Shaping a nanobody against a HicB-like antitoxin

Our target was a HicB-like antitoxin domain-containing protein from the Patescibacteria group. The site was a helical face with both hydrophobic and charged side chains, together with the neighbouring strands and a loop.

The target sequence: MNKKKILNYLIIIEPDERTGTDEPCFSVYCPILGLADSGDTIEEAMANMTELIKFHLESLSKEGEPIPIEKPEKGIIGTLQVPLPKLAKLIPA

The starting nanobody: QVQLQESGGGLVQAGGSLRLSCAASGNTHSVRILGWYRQAPGKEREFVAAIARNGLTQYADSVKGRFTISRDNAKNTVYLQMNSLKPEDTAVYYCASWNKDYWGQGTQVTVSS

Backbone model:
Amino acid sequence: MNKKKILNYLIIIEPDERTGTDEPCFSVYCPILGLADSGDTIEEAMANMTELIKFHLESLSKEGEPIPIEKPEKGIIGTLQVPLPKLAKLIPA
Amino acid sequence: QVQLQESGGGLVQAGGSLRLSCAASGNTHSVRILGWYRQAPGKEREFVAAIARNGLTQYADSVKGRFTISRDNAKNTVYLQMNSLKPEDTAVYYCASWNKDYWGQGTQVTVSS
């Protein structure tokens, strides 16, 4: 049986618009590696970022540079529920 | 479907320069990384250089410092500037996607001594 070496990277995907045309797209960003890409759908953006990460890691390896990795024990992604203050004014972020 | 068309090959003296172009057409947004490969007679095809849309590059050790890959995303075109050419650089040069799904027809580069 072959064991595969798998690295996991956090990515951030946001709705966006293409420069110059205002066509909708999705931006994707990998903070640890400092990489950005895009796609017409979330799935395409993820696939494009996957290819870009693989390309970047191959380059780092060829140059003998260390590969940054996520520190799982330091990262927590979660949500919190907080009461809405009285008389609050809300603004979409 | 993506079509890749190379141009700029030819005969050049050792020490000279050439600039190859690769124009992409079709669904060009789906191809994020383009590069150059070359094949000399009797040898396996080898990687030369590649460039991602965000500007990240890779080079084979044999061409570092002599070749520069660049791209113009507005024209969907990738360029390979080849300087300080050596007879060992003689090959058919192919433009291709990095995942190797799409290939151009190749352009001959011949470097005379």

All the structures and binding effects here were computed, and would need confirming by experiment. Numbering runs sequentially along each chain, rather than by an antibody scheme.

At the outset, the binder's Ile33, Ala50, Ala52, Leu56, Gln58 and Trp98 gathered around the target's Phe55. On the flanks, binder Arg32 formed a salt bridge with target Asp37, and binder Lys64 with target Glu63. This design was our first running best.

We began with A50K in CDR2, where the alanine lay against the target's Phe55. The predicted verdict was strongly detrimental. No reliable pose emerged, and a long, charged lysine probably could not fit where a methyl group had met the ring.

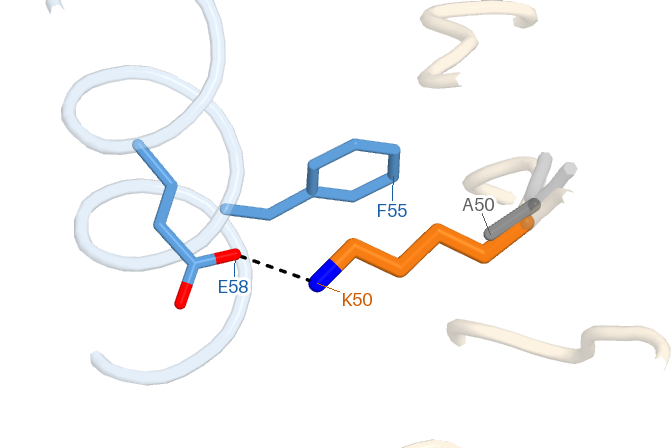
A50K is shown near target Phe55 and Glu58, with the old side chain gray, the new one orange and target residues blue. Dashes in these pictures mark polar contacts in a single prediction; the text counts only contacts that most of the models share.

Next came W98Y in CDR3, where the tryptophan rested on the target's Glu51, Lys54 and Phe55. Given this replacement, the binder was expected to bind about as well as before. Tyrosine kept Glu51 and Phe55, lost Lys54 and hydrogen-bonded to target Glu58, while binder Arg32 gained a bond to target Ser38. The gains may have offset the smaller ring, and tryptophan stayed.

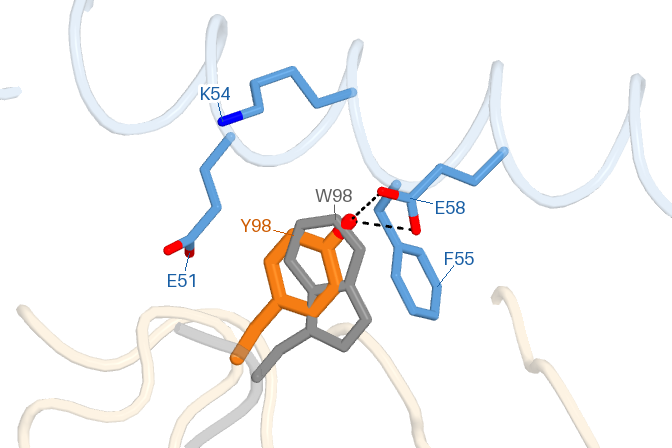
W98Y is shown with target Glu51, Lys54, Phe55 and Glu58.

We then paired I33R with Y59D. The CDR1 isoleucine packed against the target's Glu51 and Phe55, while the CDR2 tyrosine only grazed its Lys62. Upon these replacements, the complex was predicted to form far less readily. There was no dependable pose to inspect. Putting a charge beside Phe55 was a plausible cause, though either replacement could have contributed.

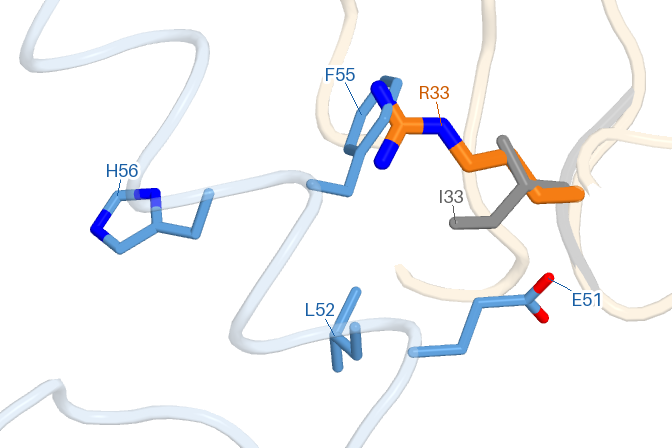
I33R, laid onto the earlier pose, is shown with target Glu51, Leu52, Phe55 and His56.

The following step combined H29S and L56E. The CDR1 histidine brushed the target's Arg18, and the leucine lay on its Phe55 and His56. Carrying both, the modelled complex appeared about as stable as the running best. Ser29 hydrogen-bonded to target Asp40, Glu44 and Asn48, and Glu56 kept the leucine's contacts while bonding to His56. Some packing on target Leu52 and Ser59 disappeared, perhaps cancelling the gains, and we kept neither replacement.

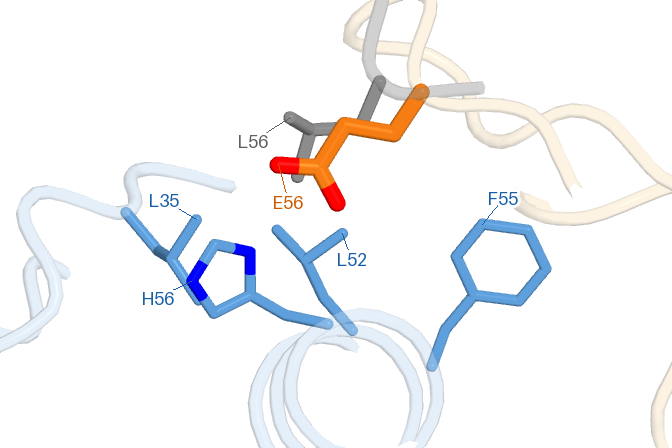
L56E is shown with target Leu35, Leu52, Phe55 and His56.

L56I rearranged that same side chain over the target's Phe55 and His56. It left the nanobody a weaker binder in the prediction. The pose was uncertain, but isoleucine branches closer to the backbone, which may have suited this spot poorly.

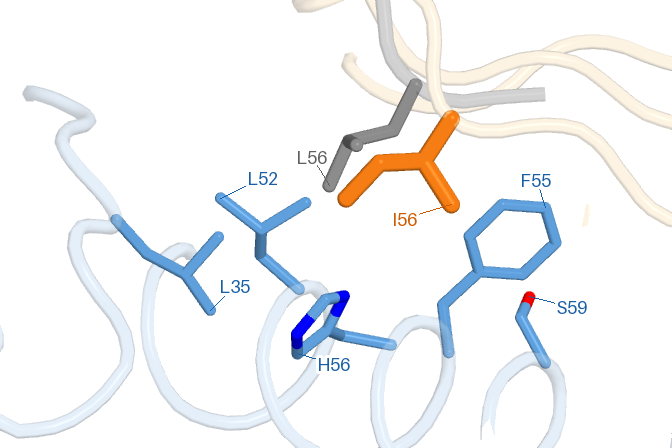
L56I is shown with target Leu35, Leu52, Phe55, His56 and Ser59.

Then came I33K with Y59F, again altering the isoleucine on target Glu51 and Phe55 and the tyrosine near target Lys62. The prediction: a much worse binder. No trustworthy pose was found. Since tyrosine to phenylalanine is a mild change, suspicion fell on the charge at position 33, although it was not tested alone.

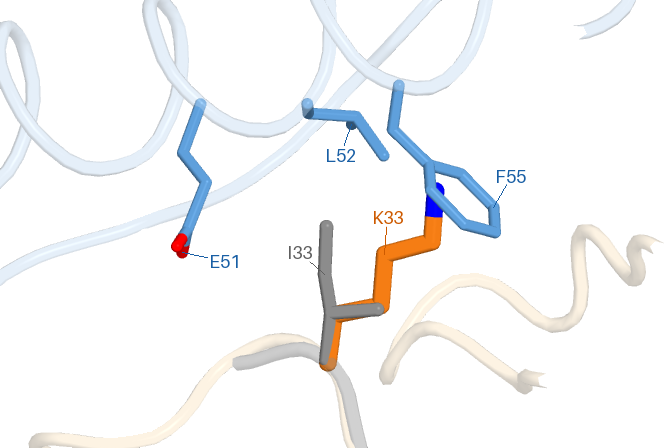
I33K, laid onto the earlier pose, is shown with target Glu51, Leu52 and Phe55.

N54Q lengthened a CDR2 asparagine that touched the target's Leu52. The computed verdict was beneficial. Glutamine held on to Leu52 and added a hydrogen bond to the backbone of target Ala36, so the extra methylene apparently brought its amide within reach of the strand. This became the running best.

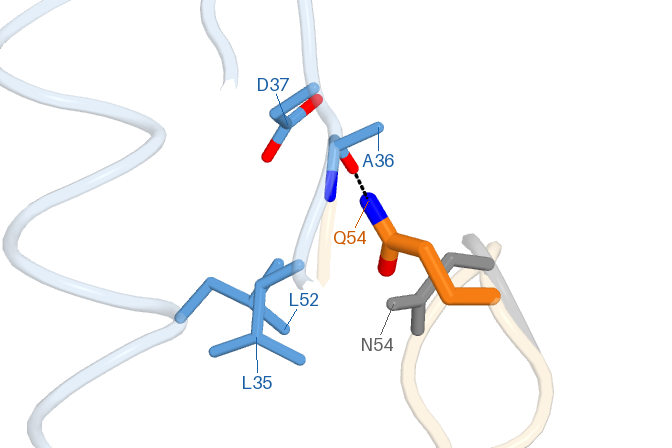
N54Q is shown with target Leu35, Ala36, Asp37 and Leu52.

On that background we tried L56E alone, replacing the leucine on target Phe55 and His56. With this replacement, the binder was predicted to bind worse. Glutamate kept both contacts and hydrogen-bonded to His56, but that bond may not have repaid the cost of partly burying a carboxylate.

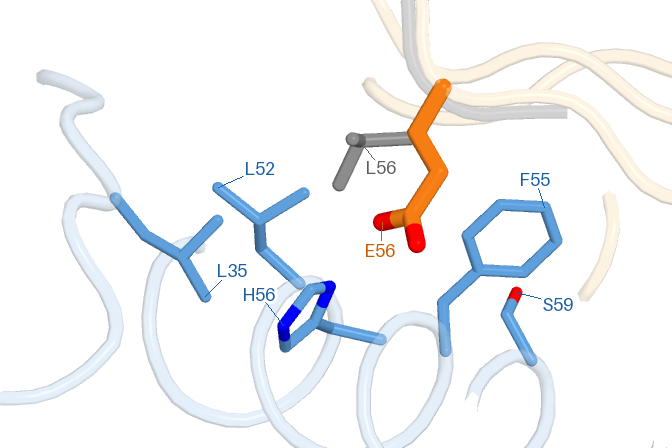
L56E is shown with target Leu35, Leu52, Phe55, His56 and Ser59.

H29S also had a step to itself, with the histidine now packed against the target's Arg18. The complex was predicted to form about as readily as before. Serine made no lasting contact, suggesting that the histidine's packing was worth little here. The running best stood.

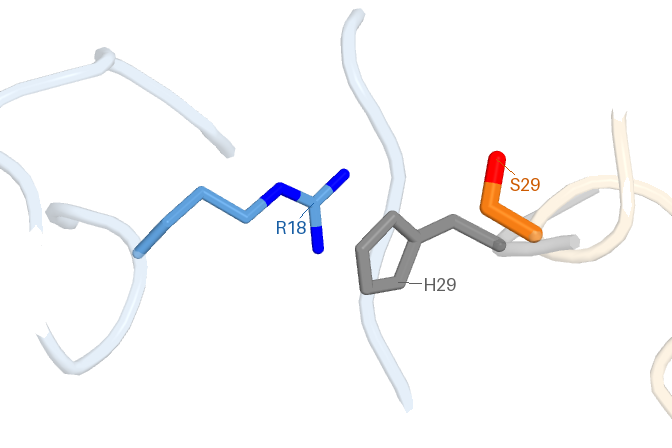
H29S is shown beside target Arg18.

We then revisited H29S and L56E together, changing the residues on target Arg18 and on target Phe55 and His56. The modelled complex looked about as stable as the running best. Ser29 again bonded to target Asp40, Glu44 and Asn48, and Glu56 to target His56 and now Ser59. The CDR1 contacts may have compensated for the glutamate, but the pair was not carried forward.

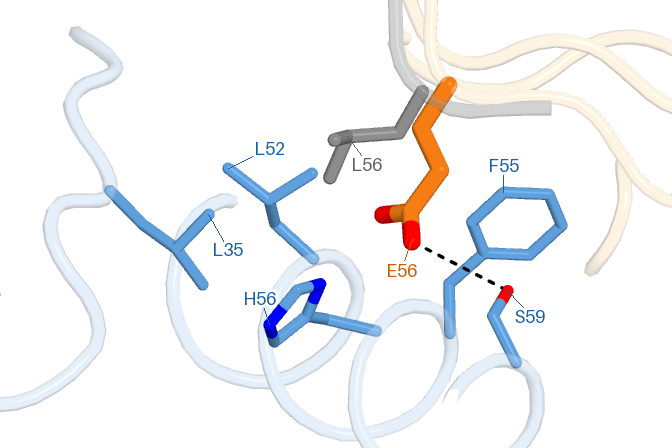
L56E, made here with H29S, is shown with target Leu35, Leu52, Phe55, His56 and Ser59.

The next step joined R53Y to L56E. The CDR2 arginine had no steady contact with the target, while the leucine still covered its Phe55 and His56. The pair left the nanobody a far stronger predicted binder. Glu56 kept that packing and bonded to target His56 and Ser59. In CDR1, His29 gained target Asp40 and a backbone hydrogen bond to Asn48, and Ser30 settled on target Glu44.

Tyr53 made no steady contact either, so the contacts did not fully explain the gain. Since L56E alone had fared worse, R53Y presumably mattered, by itself or in partnership, perhaps by altering the loop's shape or charge. Both entered the running best.

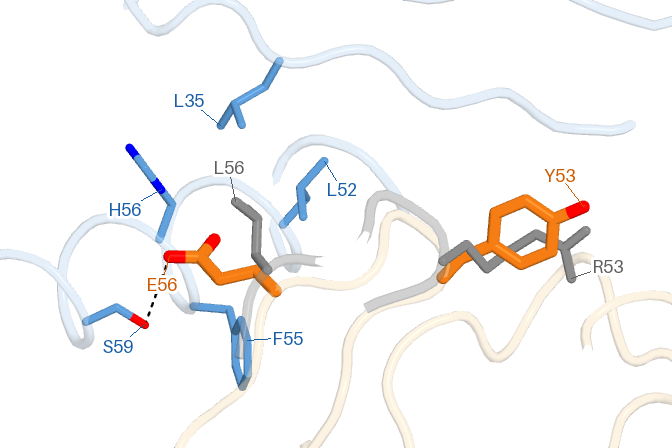
L56E and R53Y are shown with target Leu35, Leu52, Phe55, His56 and Ser59.

A50S added a hydroxyl to the alanine facing the target's Phe55. The prediction: a far worse binder. The model gave no firm pose. Even a small polar group seemed unwelcome against that ring.

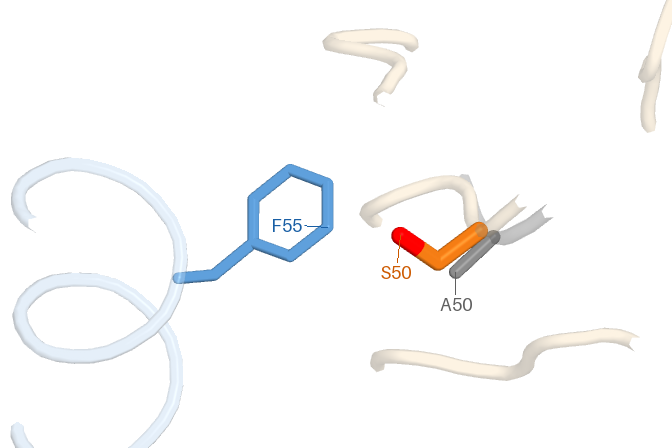
A50S is shown beside target Phe55.

We next combined A50K with Q58M. Both old residues touched the target's Phe55, and the glutamine also hydrogen-bonded to its backbone and to target Glu58 and Ser59. The computed verdict was severely detrimental. No convincing pose formed. Methionine could not reproduce the amide's bonds, but lysine had already done comparable harm alone, so we learned little about position 58.

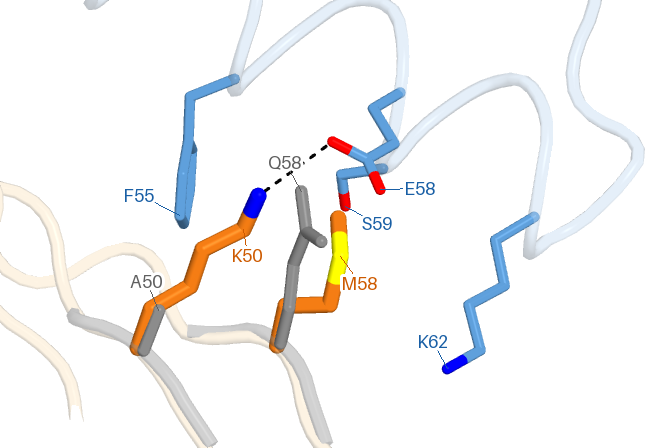
Q58M and A50K are shown with target Phe55, Glu58, Ser59 and Lys62.

A50I placed a larger hydrophobic group where alanine met the target's Phe55. Given isoleucine, the binder was expected to bind far worse. It still touched Phe55, but binder Gln54 lost target Leu52, as though the added bulk had pushed the surfaces apart.

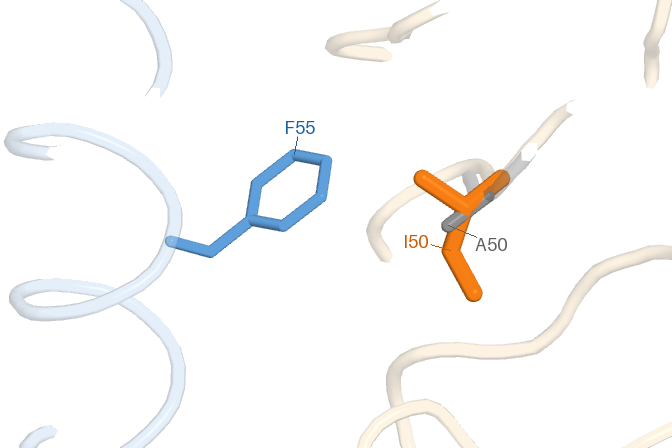
A50I is shown beside target Phe55.

A50T came with E56Y, changing the alanine on target Phe55 and the glutamate bonded to target His56 and Ser59. The complex was predicted to form much less readily. Its pose was unresolved. Threonine's bulk and polarity fitted the pattern at position 50, though the tyrosine might have shared the blame.

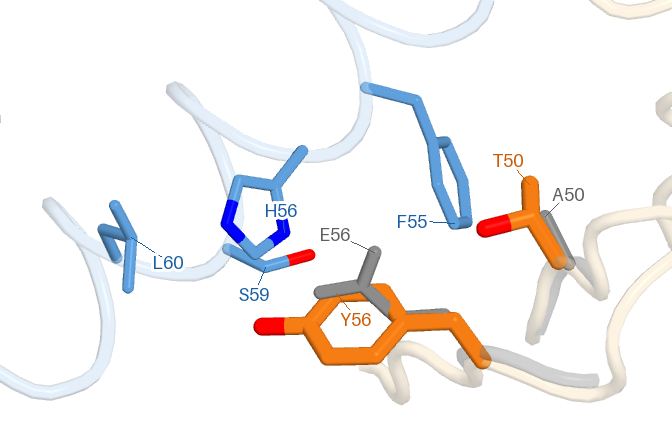
E56Y and A50T, laid onto the earlier pose, are shown with target Phe55, His56, Ser59 and Leu60.

I33V trimmed a carbon from the isoleucine on the target's Glu51 and Phe55. Carrying valine, the modelled complex appeared far less stable than the running best. Valine kept both contacts, and its backbone and that of binder Arg32 bonded to Glu51. However, His29 and Ser30 lost their packing on target Arg18, Asp40 and Glu44. The shorter side chain may have let CDR1 shift out of place.

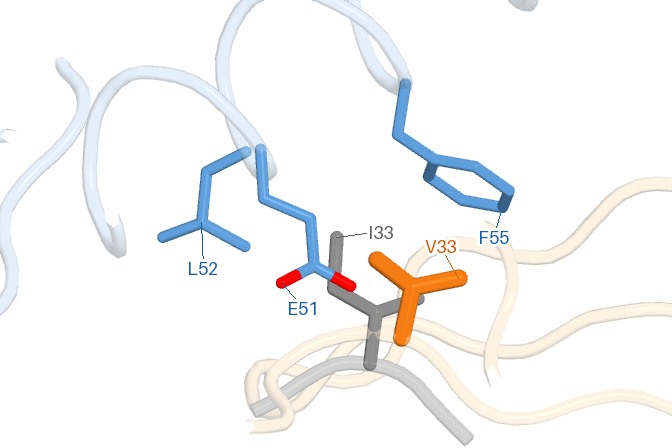
I33V is shown with target Glu51, Leu52 and Phe55.

S30G removed the side chain resting on the target's Glu44. It left an about equally good binder in the prediction. Glycine only skimmed target Glu44 and Asn48, while binder His29 gained a hydrogen bond to target Asp40. The serine seemed dispensable, but with no clear gain it stayed.

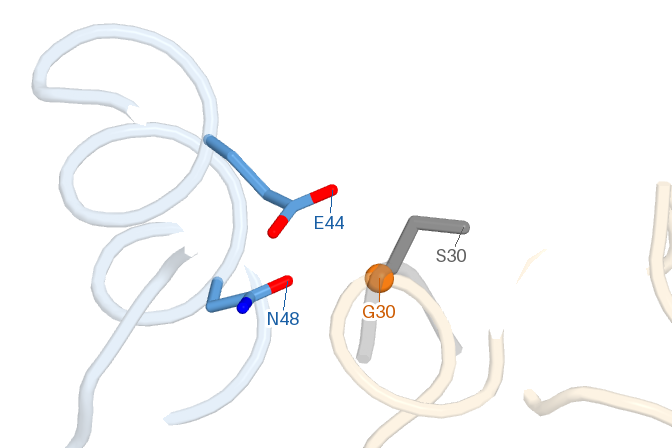
S30G is shown with target Glu44 and Asn48.

We also paired H29Y with Q54S. The histidine touched the target's Arg18, Asp40 and Asn48, while the glutamine bonded to its Ala36 and Asp37 and packed on Leu52. The prediction: a much worse binder. Tyr29 added contacts with target Ser38 and Gly39, but Ser54 had no steady contact and Ser30 lost target Glu44. Losing glutamine's reach was a likely cause, although the replacements were not separated.

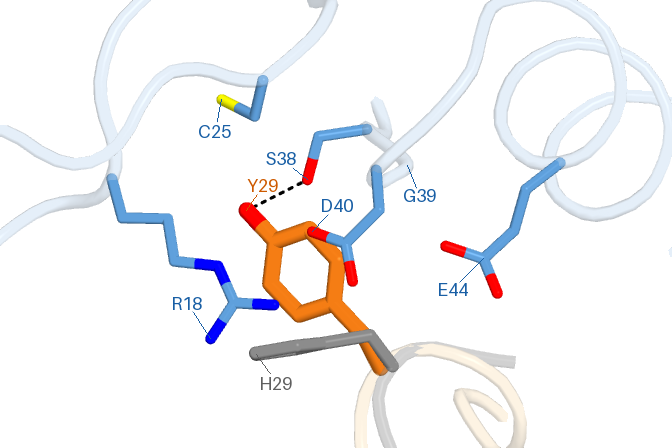
H29Y is shown with target Arg18, Ser38, Gly39, Asp40 and Glu44.

The best design overall carried R53Y, N54Q and L56E. It was predicted to bind far better than the start, with moderate confidence in its interface.

Its sequence: QVQLQESGGGLVQAGGSLRLSCAASGNTHSVRILGWYRQAPGKEREFVAAIAYQGETQYADSVKGRFTISRDNAKNTVYLQMNSLKPEDTAVYYCASWNKDYWGQGTQVTVSS

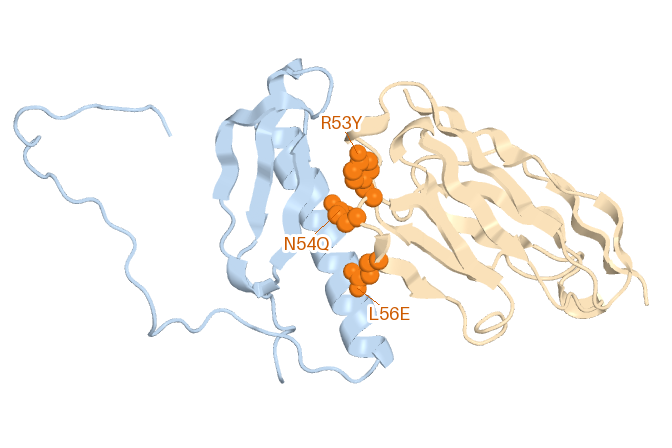
The final complex is shown with the target pale blue, the binder pale orange and the changed side chains as orange spheres.

For this target, the predictions favored a close fit around its Phe55. That meant a tiny, nonpolar alanine at binder position 50, a full-length isoleucine at 33 and an aromatic ring at 98, with Ala52 and Gln58 completing the surround. Around this core, they favored glutamine at 54 to reach the target's strand, and glutamate at 56 when accompanied by tyrosine at 53. The salt bridges from binder Arg32 and Lys64 persisted but were never tested, and positions 29 and 30 tolerated smaller residues.

The predictions argued against bulk or polarity at 50, shortening at 33 and isoleucine at 56, and less certainly against positive charge at 33 or serine at 54. New hydrogen bonds alone did not ensure better predicted binding.